The target is a DUF1798 family protein from Bacillaceae.

Target sequence: MSGNENSVRELTSQILMELDRIEANFIEVKASQEEPDFFQTVKPYADQVFATVEQWESMAKNWIISDKPKYIHVQQIDSTVENINMVAVQCFYPDTREKRFKGMLQSIRYVLNDTIAKNME

Starting binder sequence: MSEFERKLIEMRAAVEKRWASNPESRRLGMELIDGIEERVLGRGLSPEDAIREVLPAAPPEDRAQAYVKLAFLARVQFR

Computed backbone of the complex, before any changes:
Amino acid sequence: MSGNENSVRELTSQILMELDRIEANFIEVKASQEEPDFFQTVKPYADQVFATVEQWESMAKNWIISDKPKYIHVQQIDSTVENINMVAVQCFYPDTREKRFKGMLQSIRYVLNDTIAKNME
Amino acid sequence: MSEFERKLIEMRAAVEKRWASNPESRRLGMELIDGIEERVLGRGLSPEDAIREVLPAAPPEDRAQAYVKLAFLARVQFR
């Protein structure tokens, strides 16, 4: 592993921790019914998550191409990237449908946990 | 060409690339860019104020998707 890259495992774990923060923030936003300022709060957080997810996407796809783990495919990475970026923004908005939001979190966690398990093999 | 007009070109290209295989997301992204463009070039708003105004005016059928796309577009505009 070169000095500028985290492992797939490390980035996946980092994103799992970000999902916990995303979910906690959504719970608070649903309770308060207040939207934060887009430029002061939403954009800076979204930018951070988008950058981390871009790095994860690249490393996960390279790992899949190189190591060819069973039953995990590039298309799952693509959909997971889209879902992570979605929840990172949606968590700030009270009109986000709770069941859909939690379902997206579950789908993301499934792929991320599967990625960790297969990377350990 | 103004800096904002260059950013419009960048935003449209970014939407084309980011959602290359999702025509509905591309359509929504372009509609949001059109809204920003009209507010800045047609009404003289700053890009920041245009984004603030377009955000609550986003199409009602997928407002959550609009928030995500506006966050992405703001990243392009203000990087």

All structures and changes in binding described here are computed, not measured.

## Variant 1

Problem: Is the binder variant Arg52His/Val68Leu/Phe78Val predicted to improve on the starting design, our first reference?

Solution: No, it is a large step backward. In the reference, binder Arg52 forms a salt bridge with target Asp37, Val68 rests on target Met86 and Val89, and Phe78 meets target Phe39 and Lys43. The variant cannot be placed reliably, and no single edit can be blamed.

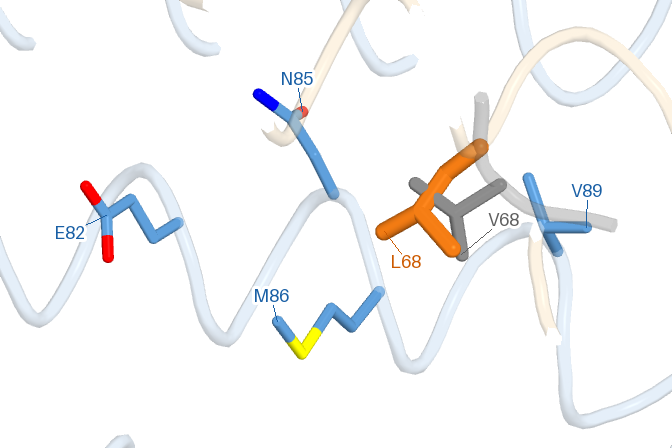
Val68Leu, with the old side chain gray, the new one orange, and target Glu82, Asn85, Met86 and Val89 blue. Dashes in these pictures mark polar contacts in a single prediction; the text counts only contacts that most of the models share.

## Variant 2

Problem: By your best estimate, does Tyr67Phe/Leu70Ala strengthen, weaken or preserve binding?

Solution: Weakens, by this estimate. Binder Phe67 still touches target Tyr93 and adds Phe38 and Val89, but lacks the hydroxyl to hydrogen-bond with target Asp95. Binder Ala70 settles against target Phe38. The lost polar link may matter, though the edits are not separated.

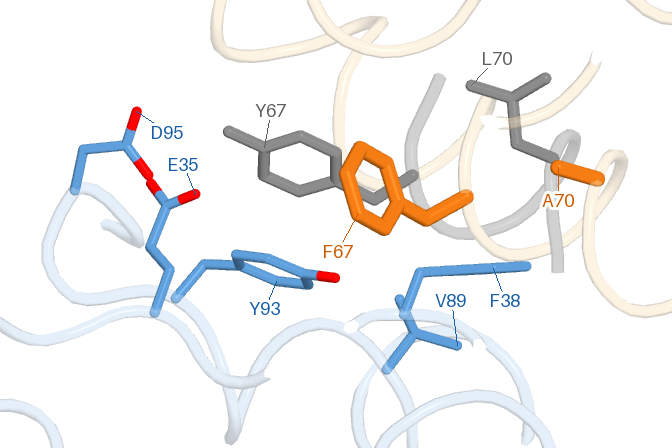
Tyr67Phe/Leu70Ala with target Phe38, Val89, Tyr93 and Asp95.

## Variant 3

Problem: Does Trp19Arg strengthen the binder's predicted hold on the target?

Solution: No, predicted binding gets much weaker. Binder Trp19 hydrogen-bonds to target Glu82, whereas arginine finds no stable partner despite its complementary charge. Contacts from binder Ile51 and Gln65 also disappear. An aromatic ring may sit better here than a flexible, charged chain.

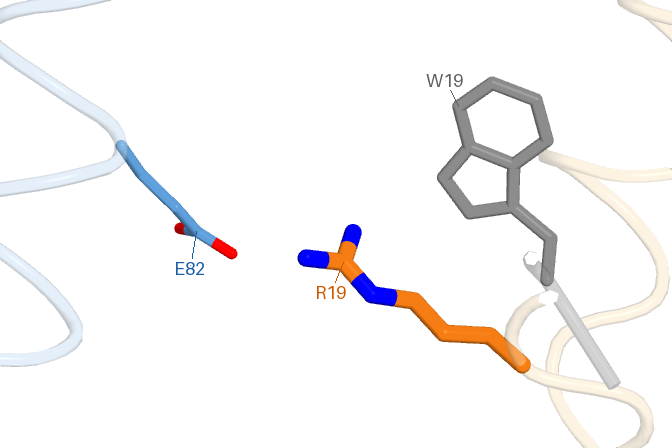
Trp19Arg with target Glu82, the old binder overlaid on the new pose.

## Variant 4

Problem: Can I order Ala74Leu without worrying about losing binding?

Solution: No, binding is expected to drop sharply. Leucine keeps alanine's contacts with target Phe38 and Lys43 and adds Phe39, but binder Ile51 loses target Phe38. The extra bulk may crowd a closely fitted site.

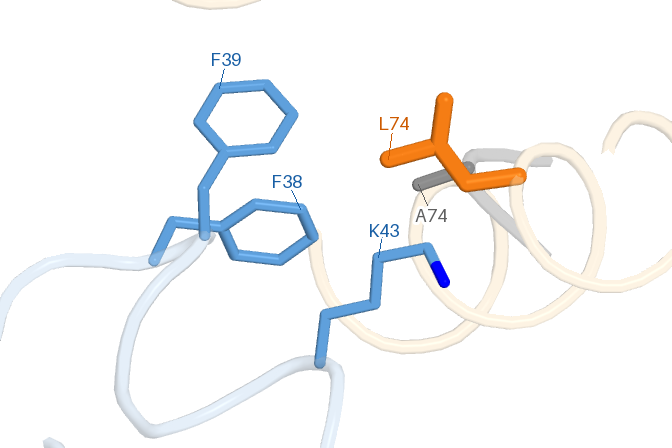
Ala74Leu with target Phe38, Phe39 and Lys43.

## Variant 5

Problem: Is Arg18Gln/Glu48Gly/Phe72Val predicted to be an improvement on the reference?

Solution: No, it is a long step backward, with no dependable bound structure. The edits remove the charge pairing binder Arg18 with target Glu82, the side chain resting on target Phe39, and a ring grazing target Phe50. Glycine may also destabilize the binder's third helix.

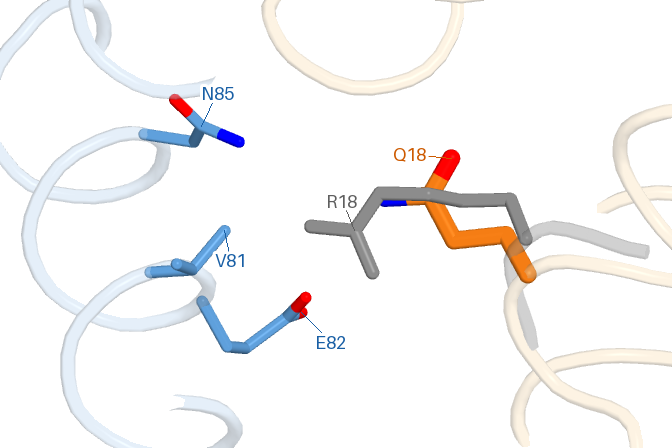
Arg18Gln overlaid on the earlier pose, with target Val81, Glu82 and Asn85.

## Variant 6

Problem: Would you estimate that Leu55Met strengthens, weakens or preserves binding?

Solution: Strengthens, by this estimate. On the binder's third helix, methionine keeps leucine's contact with target Phe38 and also reaches Tyr93. Its longer, flexible, nonpolar chain plausibly fits against both rings. This variant becomes the reference.

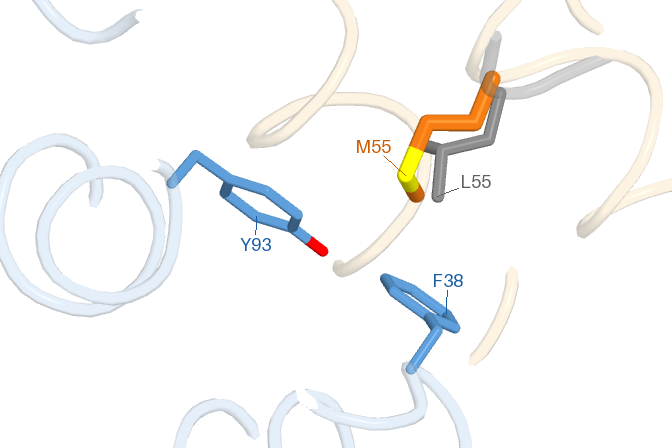
Leu55Met with target Phe38 and Tyr93.

## Variant 7

Problem: Does Arg75Tyr tighten the binder's modelled grip?

Solution: No, modelled binding gets far weaker. Arg75, on the binder's fourth helix, lies against target Asp47 and Phe50 and forms a salt bridge with Glu54. Losing that bridge may be costly in this sequence, but there is no trustworthy pose to show what tyrosine does.

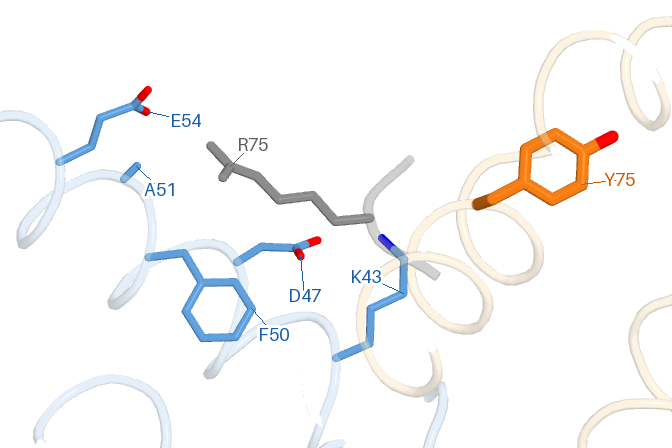
Arg75Tyr overlaid on the earlier pose, with target Asp47, Phe50 and Glu54.

## Variant 8

Problem: Can I order Arg63Phe and expect to keep binding?

Solution: No, predicted binding falls steeply, and the binder's placement becomes uncertain. Binder Arg63 only brushes target Asp95, so direct contacts explain little. A positive charge may suit this acidic neighborhood better than a hydrophobic ring.

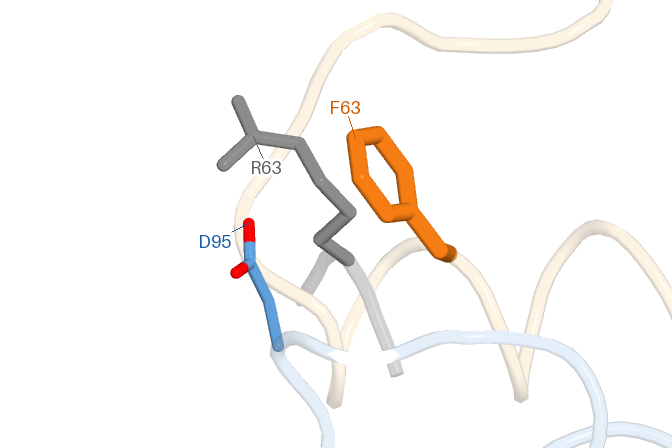
Arg63Phe with target Asp95.

## Variant 9

Problem: Is Arg52Lys/Leu70Phe/Phe72Tyr predicted to outperform the reference?

Solution: No, it falls far behind and yields no reliable complex. Lysine keeps the charge of binder Arg52 but lacks its flat guanidinium group, which may suit target Asp37 and Phe39. The other edits enlarge side chains that skim target Phe38 and Phe50, so crowding is also possible.

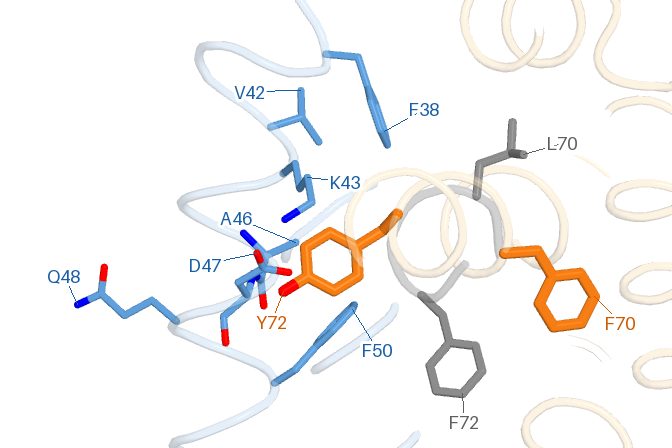
Leu70Phe/Phe72Tyr overlaid on the earlier pose, with target Phe38, Lys43, Asp47 and Phe50.

## Variant 10

Problem: What is your estimate for Glu48Phe/Lys69Gln/Ala74Gln: stronger, weaker or preserved binding?

Solution: Much weaker, by this estimate, with no convincing pose. In the reference, binder Glu48 touches target Phe39, binder Lys69 has no regular partner, and binder Ala74 nestles against target Phe38 and Lys43. Enlarging Ala74 is a plausible cause, given Variant 4, but is not isolated here.

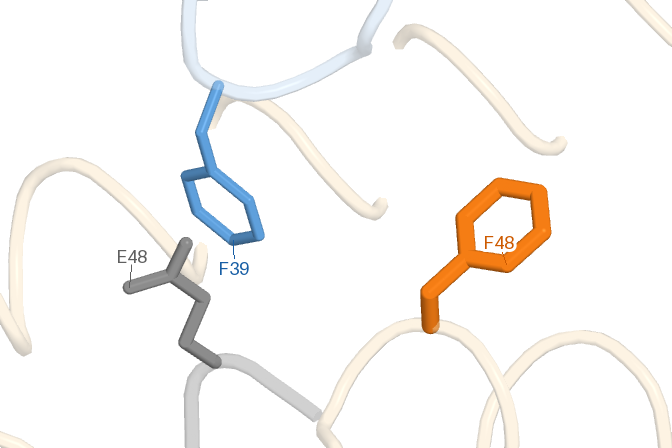
Glu48Phe overlaid on the earlier pose, with target Phe39.

## Variant 11

Problem: Does Tyr67Arg/Arg75Tyr strengthen the predicted hold on the target?

Solution: Yes, it greatly strengthens predicted binding. Binder Arg67 stays against target Tyr93 and replaces a hydrogen bond to Asp95 with salt bridges to Asp95 and Glu35. Binder Tyr75 lies across target Asp47, Phe50, Ala51 and Glu54, exchanging the Glu54 salt bridge for a hydrogen bond.

Arg75Tyr alone fares badly on the same reference, so adding Tyr67Arg reverses its fate, perhaps by anchoring the helix so that the ring can settle. Tyr67Arg alone is untested. Both edits enter the reference.

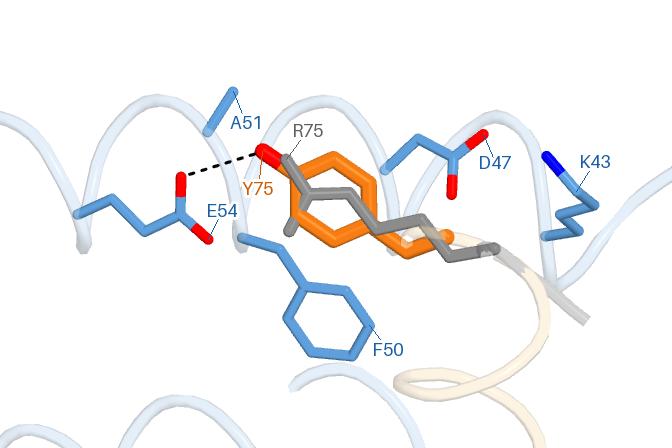
Arg75Tyr with target Asp47, Phe50, Ala51 and Glu54.

## Variant 12

Problem: Can I order Arg52Glu without fear of losing binding?

Solution: No, a large drop is predicted, and no clear pose emerges. Binder Arg52 pairs with target Asp37 and leans on Phe39. Reversing its charge probably turns attraction to the aspartate into repulsion.

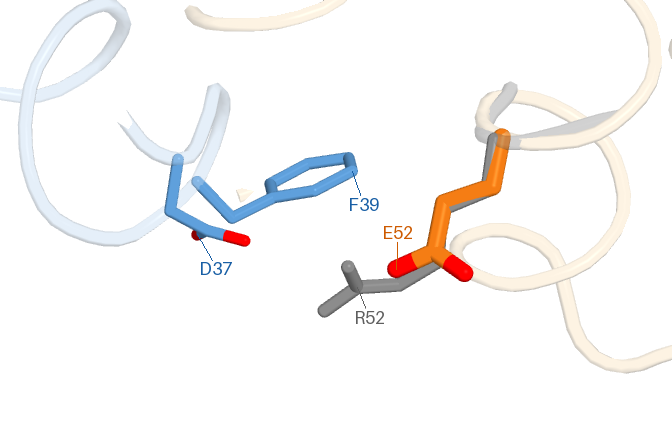
Arg52Glu overlaid on the earlier pose, with target Asp37 and Phe39.

## Variant 13

Problem: Would you tell me whether Glu24Arg/Asp62Glu is predicted to improve on the reference?

Solution: No, it is a major step backward. Neither position has a lasting target contact before or after. Even so, binder Gln65 leaves target Met86, and binder Tyr75 loses target Ala51 and its hydrogen bond to Glu54. The contacts do not reveal how these indirect losses arise.

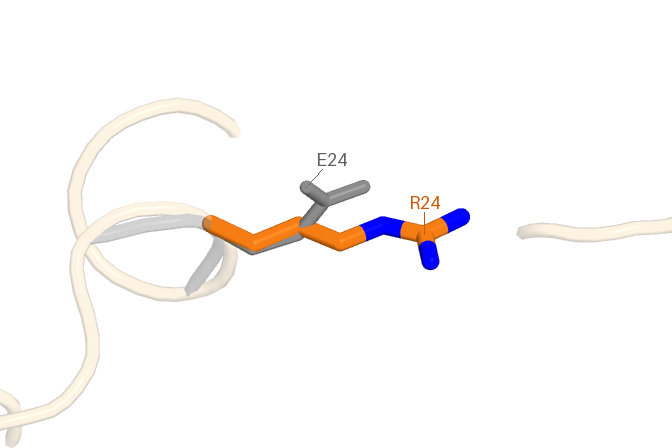
Glu24Arg, the old binder overlaid on the new pose, with no target residue near enough to draw.

## Variant 14

Problem: Do you estimate that Ile51Thr/Arg63Gln/Lys69Arg strengthens, weakens or preserves binding?

Solution: Weakens it greatly, by this estimate. Binder Thr51 still meets target Phe39, but offers less hydrophobic surface than isoleucine. Binder Gln63 loses the faint contact with target Asp95, and position 69 remains unengaged. The binder shifts, parting its Ala71 from target Val89 and loosening its Tyr75 against target Glu54. Which edit causes this is unresolved.

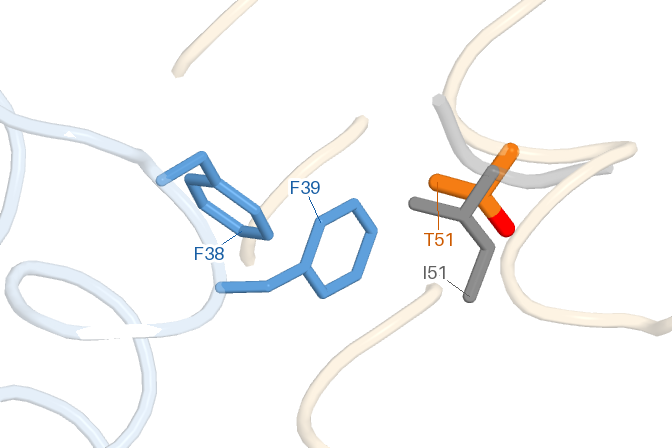
Ile51Thr with target Phe38 and Phe39.

## Variant 15

Problem: Does Lys17Arg/Trp19Tyr/Pro56Ala give the binder a firmer computed hold?

Solution: Yes, it strengthens computed binding. Binder Tyr19 rests against target Glu82, which Trp19 only grazes in the reference, and binder Asn22 gains a hydrogen bond to the same glutamate. Binder Arg67 loses its bridge to target Glu35, and binder Ala74 leaves target Phe38. Positions 17 and 56 have no stable target contact before or after, though replacing proline could steady the third helix. The edits share the credit and all join the reference.

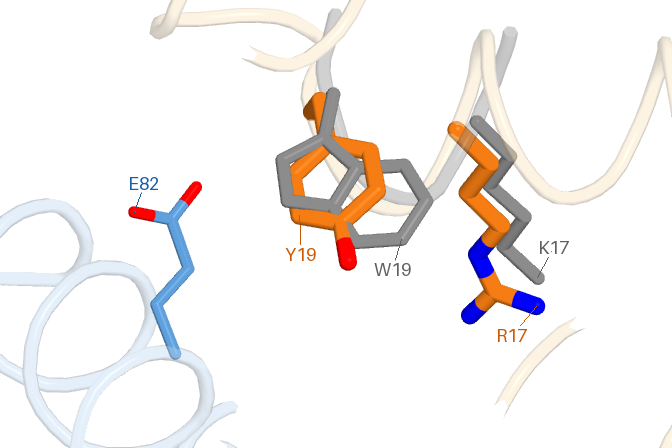
Lys17Arg/Trp19Tyr with target Glu82.

## Variant 16

Problem: Can I order Ala71Pro without putting binding at risk?

Solution: No, binding is predicted to drop substantially. Proline retains alanine's contacts with target Phe38, Phe50 and Val89, but binder Arg63, Gln65 and Val68 each lose a partner. Proline cannot donate a backbone hydrogen bond, so it probably distorts the fourth helix, which carries them all.

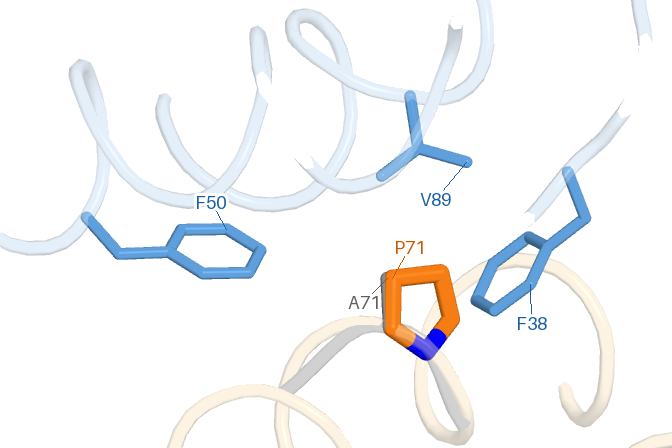
Ala71Pro with target Phe38, Phe50 and Val89.

## Variant 17

Problem: Is Gln65Ser/Phe72Leu predicted to be better than the reference?

Solution: No, it is roughly equal. Binder Leu72 keeps the contact with target Phe50, suggesting that a ring is optional, while the shorter Ser65 no longer reaches target Met86. Links to target Glu82 and Asp95 are lost as others to Glu35 and Phe38 return, perhaps compensating. The reference stays unchanged.

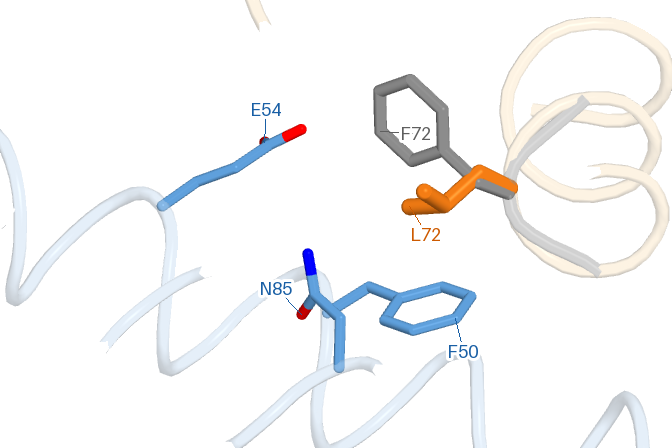
Phe72Leu with target Phe50, Glu54 and Asn85.

## Variant 18

Problem: Can I order Asn22His/Glu48Val without worrying about weaker binding?

Solution: Yes, binding is expected to hold steady. Binder Val48 touches target Phe39 as glutamate does, so the charge seems dispensable. Binder His22 gives up the hydrogen bond to target Glu82. Regained salt bridges to target Asp37 and Glu35 may offset this and other losses. Neither edit is kept.

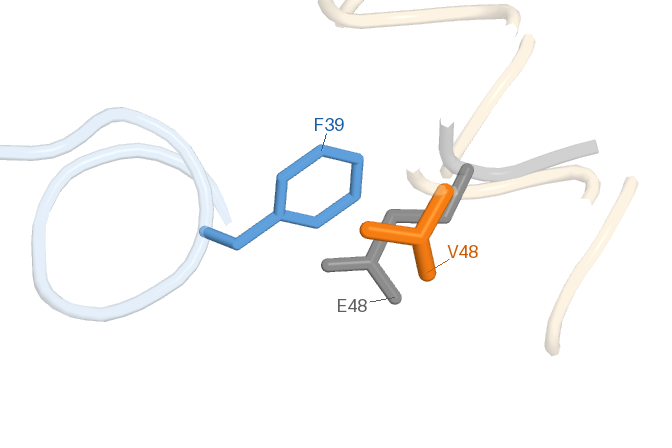
Glu48Val with target Phe39.

## The resulting design

The best design is Variant 15, carrying Lys17Arg/Trp19Tyr/Leu55Met/Pro56Ala/Tyr67Arg/Arg75Tyr. It is predicted to bind far better than the start, with a confidently modelled interface.

Final sequence: MSEFERKLIEMRAAVERRYASNPESRRLGMELIDGIEERVLGRGLSPEDAIREVMAAAPPEDRAQARVKLAFLAYVQFR

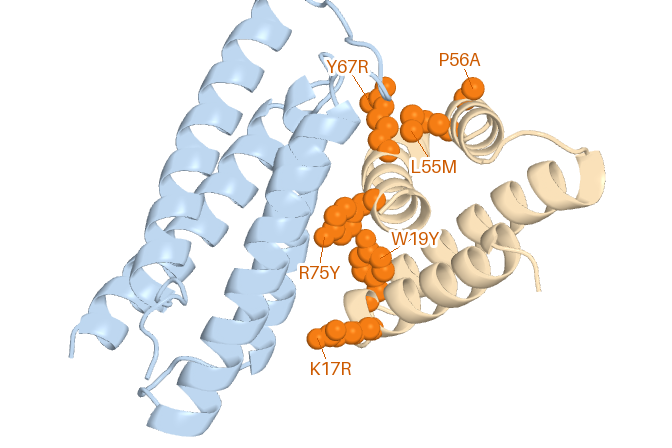
The final complex, with the target pale blue, the binder pale orange and side chains that differ from the start as orange spheres.

## What the predictions favor

The binder's fourth helix carries most of the interface. The predictions favor Arg67 beside target Tyr93 and Asp95, combined with Tyr75 over target Phe50 and Glu54. They also favor keeping binder Arg63 near target Asp95, Val68 against target Met86 and Val89, and small alanines at 71 and 74.

Elsewhere on the binder, they favor a flexible, nonpolar Met55 against target Phe38, Arg52 near target Asp37 and Phe39, and probably an aromatic residue at 19 beside target Glu82. Binder positions 22, 48, 65 and 72 tolerate some paired changes.

The predictions argue against proline at 71, bulk at 74, negative charge at 52, phenylalanine at 63, arginine at 19, and Tyr75 without Arg67. Even binder positions that do not touch the target cannot be assumed safe to change.